Client: What is the starting design, and how does it sit on its target? It is a nanobody against toxin ParE1/3/4 from Rhizobiaceae, with residues numbered sequentially along each chain and not by an antibody scheme.

The target sequence is: MTGRYSILYLPEAVRELIDIHDMIAAYAGIHIAGQKLADIEAVTKRLAEMPYKAPIRDGFPSGLRTIPAGQKAVICFTVDDEEQTVRIVAISYAGSDWMSKARDRLESFR

The starting nanobody is: QVQLVESGGGLVQVGGSLRLSCVVSGSELFYIGVGWYRQAPGKRREMVADILMAGSTNYAGSVKGRFTISRDNAKKTSYLQMNNVKPEDTGVYYCRLLTGGDYWGQGTQVTVSS

The predicted pose of the binder on its target:
């Protein structure tokens, strides 16, 4: 029934994951940082099964979608049906400005 | 400078097992995630399995329960254990960093024979 989509991160989103991990580790320790990344990954894993769960956000190009991941993170992504891929465009943590980042990154798509 | 090298492909009988390896060099991005894909002749490349930074795994429905993805962070190597292989598993297997940079290996051929 359900298809499985690949997950790909834009390079900027990869850096955000690393930065989020390092920030949390500095304040709360490695164990808690790992748990928070696992929470983000759990949401990402569900997107591979159900990529259309979150609606497209108005005002963004290329069909941007967002979904909360825990209390402090927002995952910004697009769905490419031709490649069966969920592309993670940005990951915001603790109120960082994901709207501007996601817009800039989406406009860099060809 | 980033290189991904697949190995371990070859001929395997239906119902047999094979382990593929993907060694990644020149990138610290290995830890974010690695994916395995395959392409049969005349078909598009399809996802087989991936493993993410905290260890979450995904599998295509056609391989779930038969294939296992794993990694060794110290060796920057991902493994794909293929058990109970079927003729439809025949194809070129590629590994990939799960980034938007389209980093792929050259592939390793797996051929399942009766």
């Amino acid at each position: 029934m359900t298809g499985r989509y690949s997950i790909l991160y834009l390079p900027e989103a990869v850096r955000e994951l690393i930065d989020i991990h390092d920030m949390i580790a500095a304040y709360a320790g490695i164990h808690i940082a790992g748990q928070k990344l696992a929470d983000i990954e759990a949401v990402t894993k569900r997107l591979a099964e159900m990529p259309y769960k979150a609606p497209i956000r108005d005002g963004f190009p290329s069909g941007l979608r967002t979904i909360p991941a825990g209390q402090k993170a927002v995952i910004c992504f697009t769905v490419d049906d031709e490649e069966q891929t969920v592309r993670i465009v940005a990951i915001s943590y603790a109120g960082s400005d994901w709207m501007s980042k996601a817009r800039d990154r989406l406009e860099s798509f060809r | 400078q980033v290189q991904l090298v697949e190995s371990g492909g070859g001929l395997v009988q239906v119902g047999g097992s094979l382990r593929l390896s993907c060694v990644v060099s020149g990138s610290e991005l290995f830890y974010i995630g690695v994916g395995w894909y395959r392409q049969a002749p005349g078909k598009r490349r399809e996802m087989v399995a991936d493993i993410l930074m905290a260890g979450s795994t995904n599998y295509a429905g056609s391989v779930k329960g038969r294939f296992t993805i794993s990694r060794d962070n110290a060796k920057k190597t991902s493994y794909l254990q293929m058990n109970n292989v079927k003729p439809e598993d025949t194809g070129v297997y590629y590994c990939r960093l799960l980034t938007g940079g389209d980093y792929w290996g050259q592939g390793t051929q797996v051929t399942v024979s009766s």

Consultant: The prediction cannot place this nanobody on the toxin with confidence, so there are no reliable contacts to begin from. All structures and binding changes here are computed from predicted interfaces, and none is measured.

Client: How does Ala54Arg fare, in the nanobody's CDR2?

Consultant: It ranks lower than the start. A methyl group gives way to a long, positively charged side chain, but neither version has a dependable pose, so contacts cannot explain the drop.

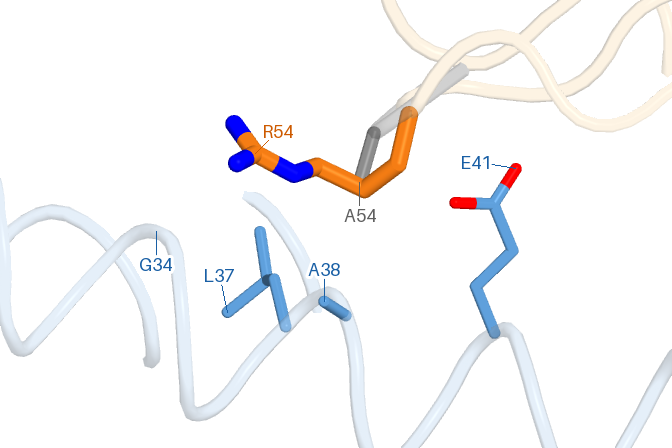
Ala54Arg is shown with target Gly34, Leu37, Ala38 and Glu41, with the old side chain gray, the new one orange and the target's residues blue. Throughout, dashed lines are the polar contacts of just the one model drawn; the text follows the consensus of the predictions, so the two can differ.

Client: What about Leu52Gly, in the same loop?

Consultant: Predicted affinity falls relative to the start. Glycine removes a hydrophobic side chain and makes the backbone more flexible. Either could matter, though the placement remains uncertain.

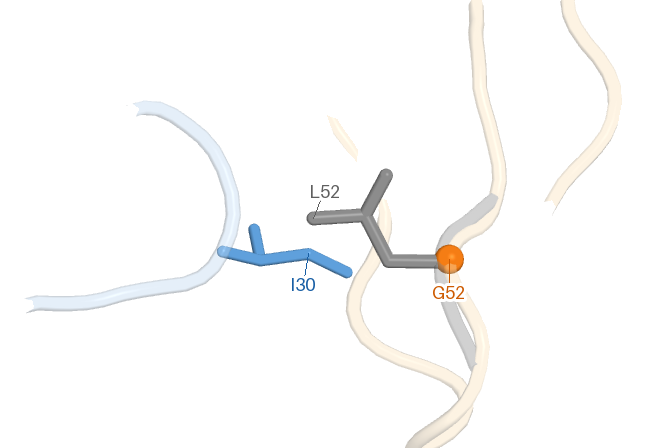
Leu52Gly is shown with target Ile30, the old binder laid onto the new pose.

Client: And Met53Lys, next door?

Consultant: This substitution is predicted to be damaging. It trades a flexible, nonpolar side chain for a charged one of similar length, and no trustworthy pose emerges to show what either faces.

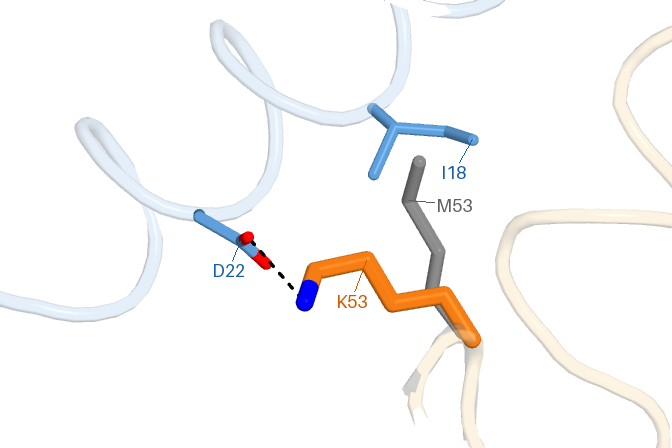
Met53Lys is shown with target Ile18 and Asp22, the old binder laid onto the new pose.

Client: What does Leu52Ile do?

Consultant: The candidate ranks below the start. Isoleucine keeps leucine's size and hydrophobicity but branches closer to the backbone. Shape may therefore matter here, although there are no firm contacts to support that.

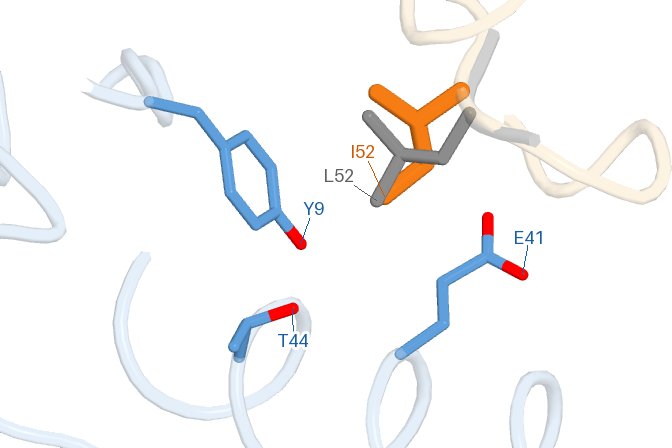
Leu52Ile is shown with target Tyr9, Glu41 and Thr44.

Client: How about Ile32Leu, in CDR1?

Consultant: The modelled interface deteriorates. This swap moves the branch point away from the backbone, and with the nanobody still lacking a settled position, the reason for the loss is unclear.

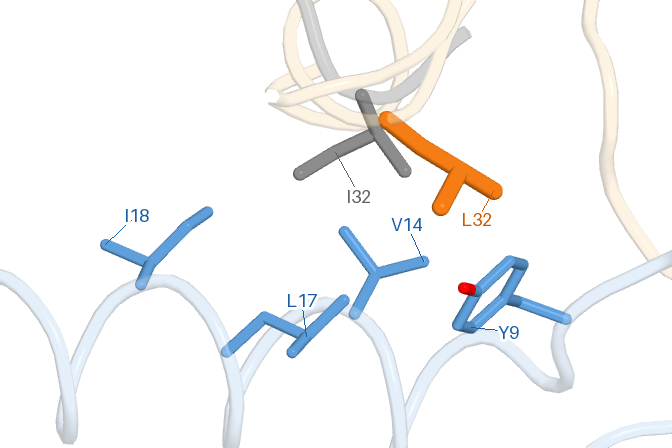
Ile32Leu is shown with target Tyr9, Val14, Leu17 and Ile18.

Client: What happens with Ile32Leu/Thr99Gly, which changes CDR3 as well?

Consultant: The pair also ranks lower than the start. Removing the threonine side chain does not rescue the CDR1 substitution or produce a reliable pose.

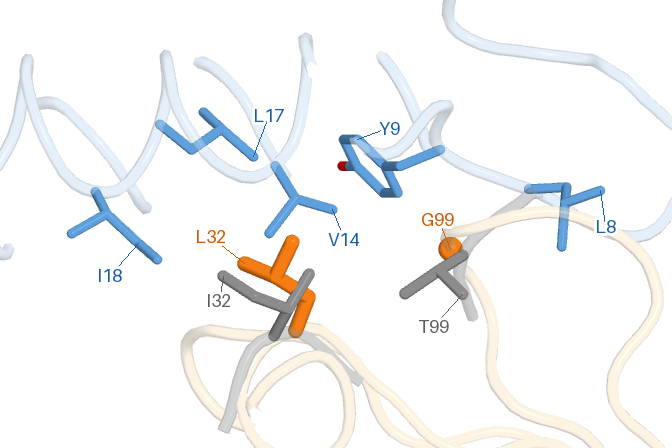
Ile32Leu/Thr99Gly is shown with target Leu8, Tyr9, Val14, Leu17 and Ile18.

Client: Where does Leu98Phe, in CDR3, come out?

Consultant: Predicted affinity falls. Phenylalanine offers a larger, flatter hydrophobic surface than leucine, but the prediction finds no convincing way to set this candidate against the toxin.

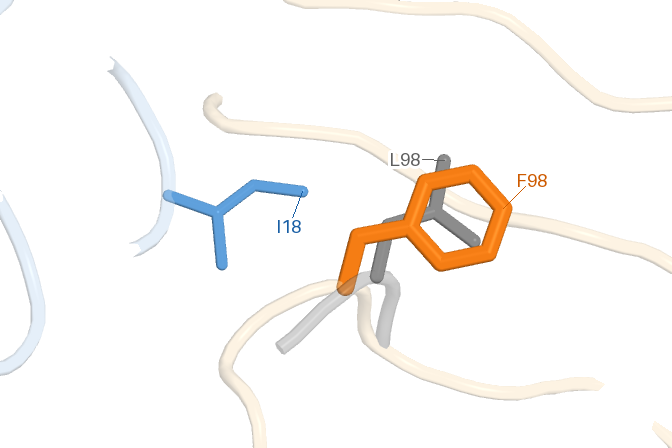
Leu98Phe is shown with target Ile18, the old binder laid onto the new pose.

Client: And Tyr59Gln/Arg96Val?

Consultant: Together they are predicted to be damaging. CDR2 loses an aromatic ring and CDR3 a positive charge. The pose stays unresolved, and the two effects cannot be separated.

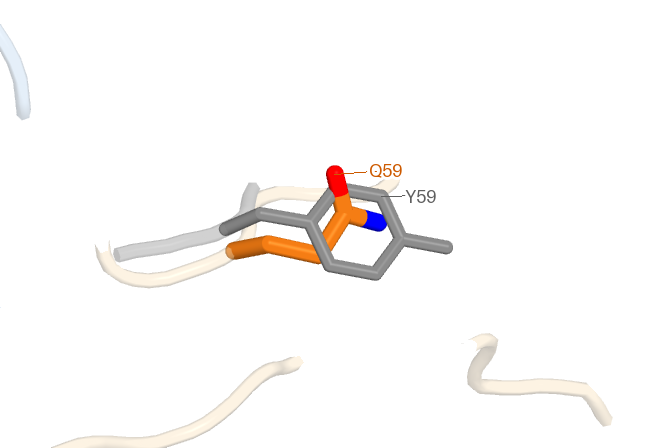
Tyr59Gln is shown, with no target residue close enough to be drawn.

Client: What is the result for Ala54Ser?

Consultant: It ranks lower, so the starting nanobody remains the best design so far. Serine adds a polar hydroxyl with little extra bulk, and again there are no dependable contacts to interpret.

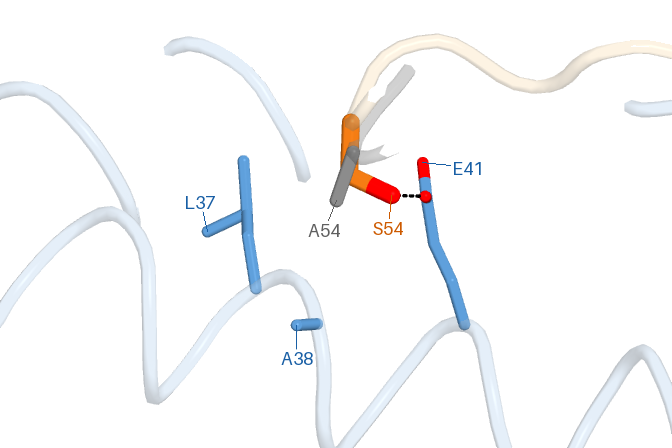
Ala54Ser is shown with target Leu37, Ala38 and Glu41.

Client: How does Met53Phe/Leu97Tyr fare?

Consultant: The modelled interface improves, and this becomes the best design so far. There is now a pose to read. In CDR2, Phe53 rests against the target's Tyr9, Val14 and Leu17, while its backbone hydrogen-bonds to target Glu41. A rigid aromatic ring plausibly suits this largely nonpolar patch, where a strand meets a helix.

Tyr97, in CDR3, makes no consistent contact with the toxin, but it could influence the shape of its loop. Since the substitutions arrive together, neither can take the credit alone, and both are carried forward.

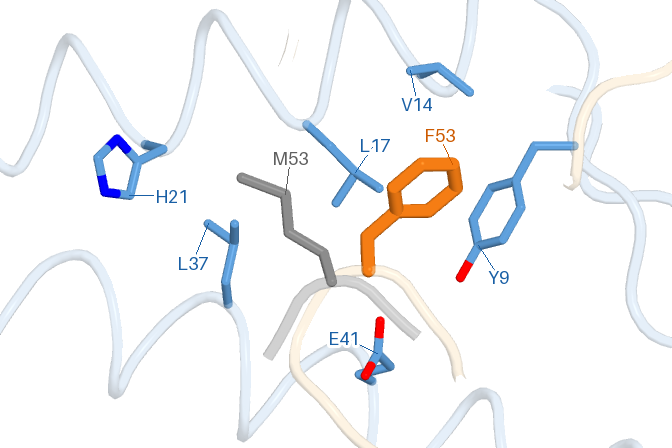
Met53Phe is shown with target Tyr9, Val14, Leu17, His21, Leu37 and Glu41.

Client: On that background, what does Thr99Ile do?

Consultant: Predicted affinity rises, and the substitution is kept. Thr99 in CDR3 only grazes the target's Leu8, Tyr9 and Val14, whereas Ile99 packs against its helical residues Pro11 and Val14. Isoleucine retains threonine's branching but replaces the hydroxyl with hydrocarbon, which probably makes a better match for these nonpolar neighbors. The gain comes even though the nanobody's Phe53 loses contact with target Leu17.

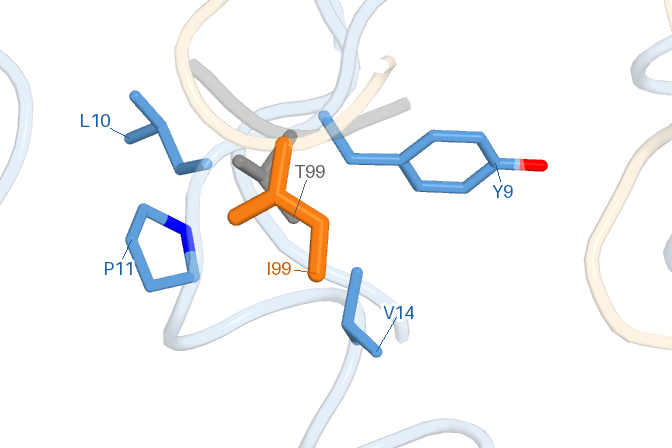
Thr99Ile is shown with target Tyr9, Leu10, Pro11 and Val14.

Client: What about Ala54Arg in this setting?

Consultant: It ranks far lower than the best design so far. Ala54 lies against Leu37 and Glu41 on a target helix, with a backbone hydrogen bond to Glu41. Arg54 keeps all of that and also reaches target Gly34, so lost contacts do not explain the result. One possibility is that holding a charged group against a partly nonpolar surface costs more than the nearby glutamate repays.

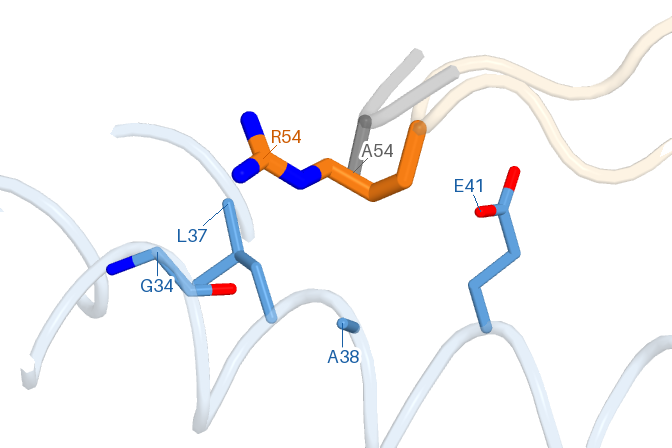
Ala54Arg is shown with target Gly34, Leu37, Ala38 and Glu41.

Client: And Ala54Leu?

Consultant: This one is predicted to be advantageous and joins the best design so far. Leu54 preserves alanine's packing on target Leu37 and Glu41, along with the backbone hydrogen bond, and extends to target Ala38. The likely benefit is that it covers more of the helix without bringing a charge. That reading also fits the poorer showing of arginine and of small, polar serine.

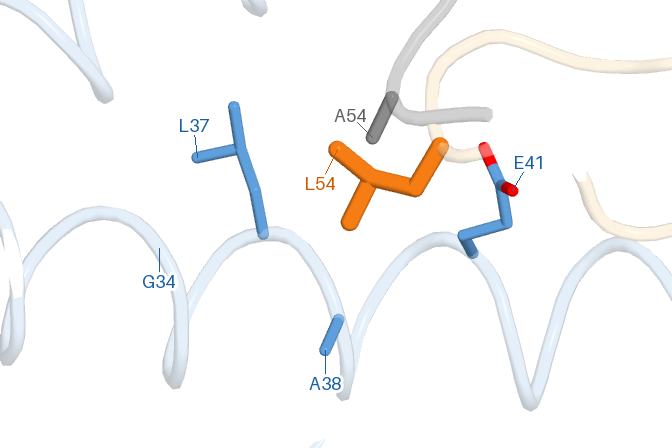
Ala54Leu is shown with target Gly34, Leu37, Ala38 and Glu41.

Client: What comes of Leu52Arg/Ser56Arg, both in CDR2?

Consultant: The modelled interface deteriorates sharply, and the pose is no longer reliable. Before the change, Leu52 packs against the target's Ile7, Glu41 and Thr44. Ser56 lies against target Glu41 and Lys45, hydrogen-bonding to the glutamate through both backbone and side chain.

Arginines might seem natural partners for Glu41, but they could crowd this close arrangement, remove the serine's hydroxyl bond and repel Lys45. Which substitution does more harm is unknown, and neither is kept.

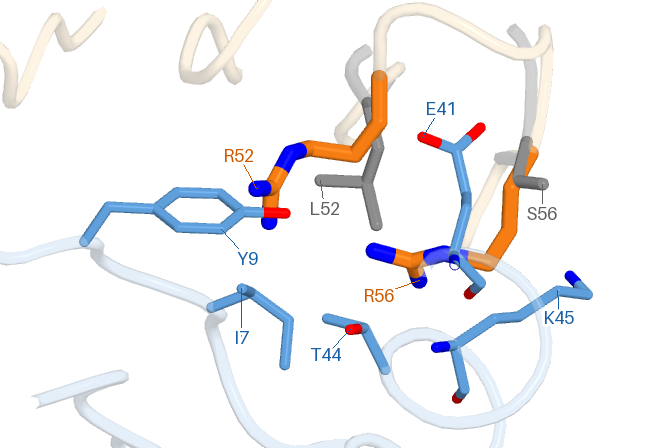
Leu52Arg/Ser56Arg is shown with target Ile7, Tyr9, Glu41, Thr44 and Lys45, the variant laid onto the earlier design's pose.

Client: How does Leu54Tyr compare?

Consultant: It ranks higher than the leucine version and becomes the best design so far. Tyr54 still packs on target Leu37 and Glu41 and keeps the backbone hydrogen bond to Glu41. It gives up leucine's contact with target Ala38, while the nanobody's Leu52 gains one with target Lys45.

These contacts only partly explain the improvement. The broad ring may lie well against the helix, or the loop may settle a little differently. Its success does suggest that bulk alone is not arginine's problem here.

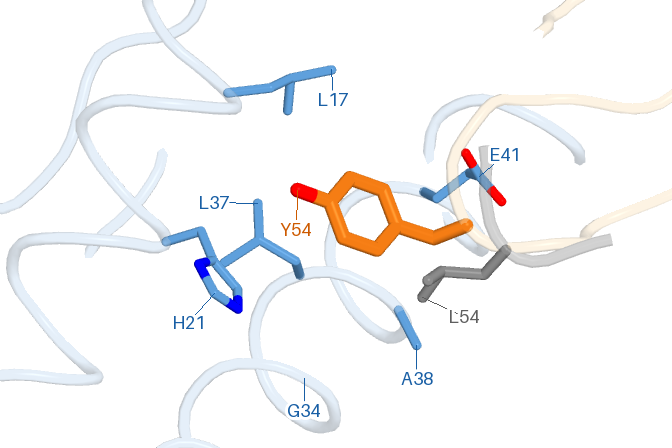
Leu54Tyr is shown with target Leu17, His21, Gly34, Leu37, Ala38 and Glu41.

Client: What does Asn58Lys do, further along CDR2?

Consultant: Predicted affinity falls steeply, and the nanobody loses its well-defined placement. The neutral Asn58 rests against the target's Lys45. A lysine there would put like charges side by side, so repulsion is a reasonable inference, although its extra length could also matter. Asparagine stays.

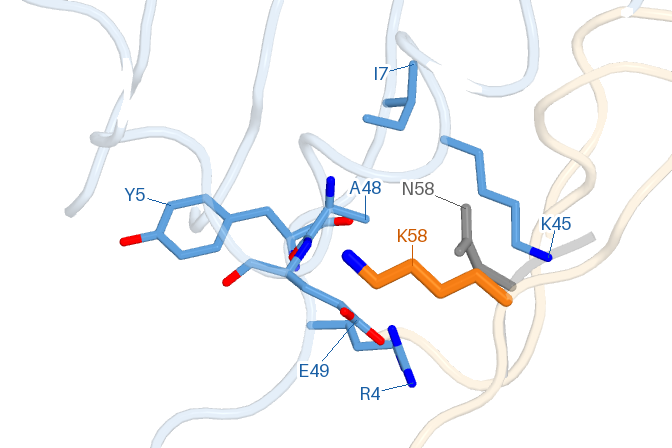
Asn58Lys is shown with target Arg4, Tyr5, Ile7, Lys45, Ala48 and Glu49, the variant laid onto the earlier design's pose.

Client: And Gly100Pro, in CDR3?

Consultant: It is predicted to be severely damaging. Gly100 forms a backbone-to-backbone hydrogen bond with Tyr9 on a target strand, while the proline candidate has no dependable pose. Proline lacks a backbone amide hydrogen and restricts the chain's angles, and either feature could disrupt that pairing. Glycine is retained.

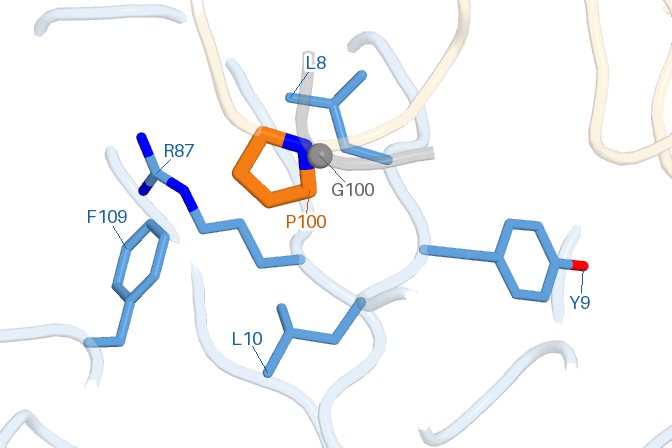
Gly100Pro is shown with target Leu8, Tyr9, Leu10, Arg87 and Phe109.

Client: Which design is best overall?

Consultant: The one carrying Met53Phe/Ala54Tyr/Leu97Tyr/Thr99Ile. It ranks far higher than the start and has a confidently predicted interface, though whether it really binds is unknown.

Its sequence is: QVQLVESGGGLVQVGGSLRLSCVVSGSELFYIGVGWYRQAPGKRREMVADILFYGSTNYAGSVKGRFTISRDNAKKTSYLQMNNVKPEDTGVYYCRYLIGGDYWGQGTQVTVSS

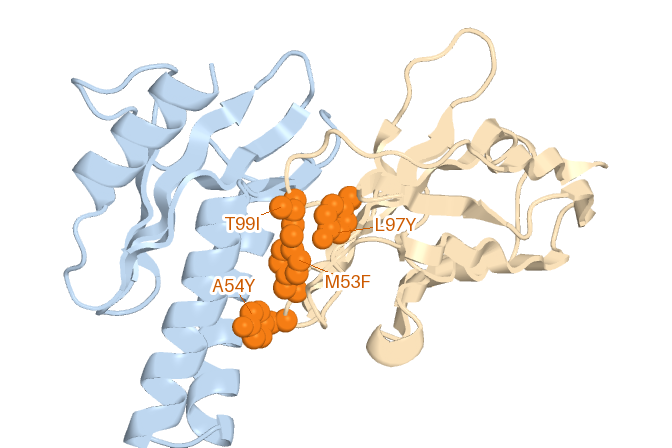
The whole final complex is shown with the target pale blue, the binder pale orange and the side chains that differ from the start as orange spheres.

Client: What does this target want from a binder?

Consultant: The predictions favor nonpolar packing built around backbone hydrogen bonds. In CDR2, the backbone from Phe53 through Ser56 bonds to target Glu41, helped by the serine's hydroxyl. The backbones of Thr57 and Tyr59 bond to target Lys45 and Arg4, respectively. In CDR3, Leu98 and Gly100 pair with the backbone of target Tyr9, and Arg96 lies against target Leu8. At the edges, the nanobody's Leu29 meets target Ile18, and its framework residues Tyr37 and Arg44 hydrogen-bond to target Ser6 and the backbone of target Glu82, respectively.

For side chains, the predictions favor a large, uncharged residue at binder position 54 against target Leu37, with tyrosine ahead of leucine. They also favor hydrophobic isoleucine at 99 against target Pro11 and Val14. Phenylalanine at 53 fits against target Tyr9 and Val14, though its benefit is seen only together with Tyr97. The binder's Leu52, small polar Ser56, neutral Asn58 and flexible Gly100 appear worth preserving.

The things to avoid, on these predictions, are proline where CDR3 pairs with the target strand and added positive charge in CDR2. Every candidate that puts arginine or lysine into that loop ranks lower, despite the acidic target Glu41 at the center of its contacts.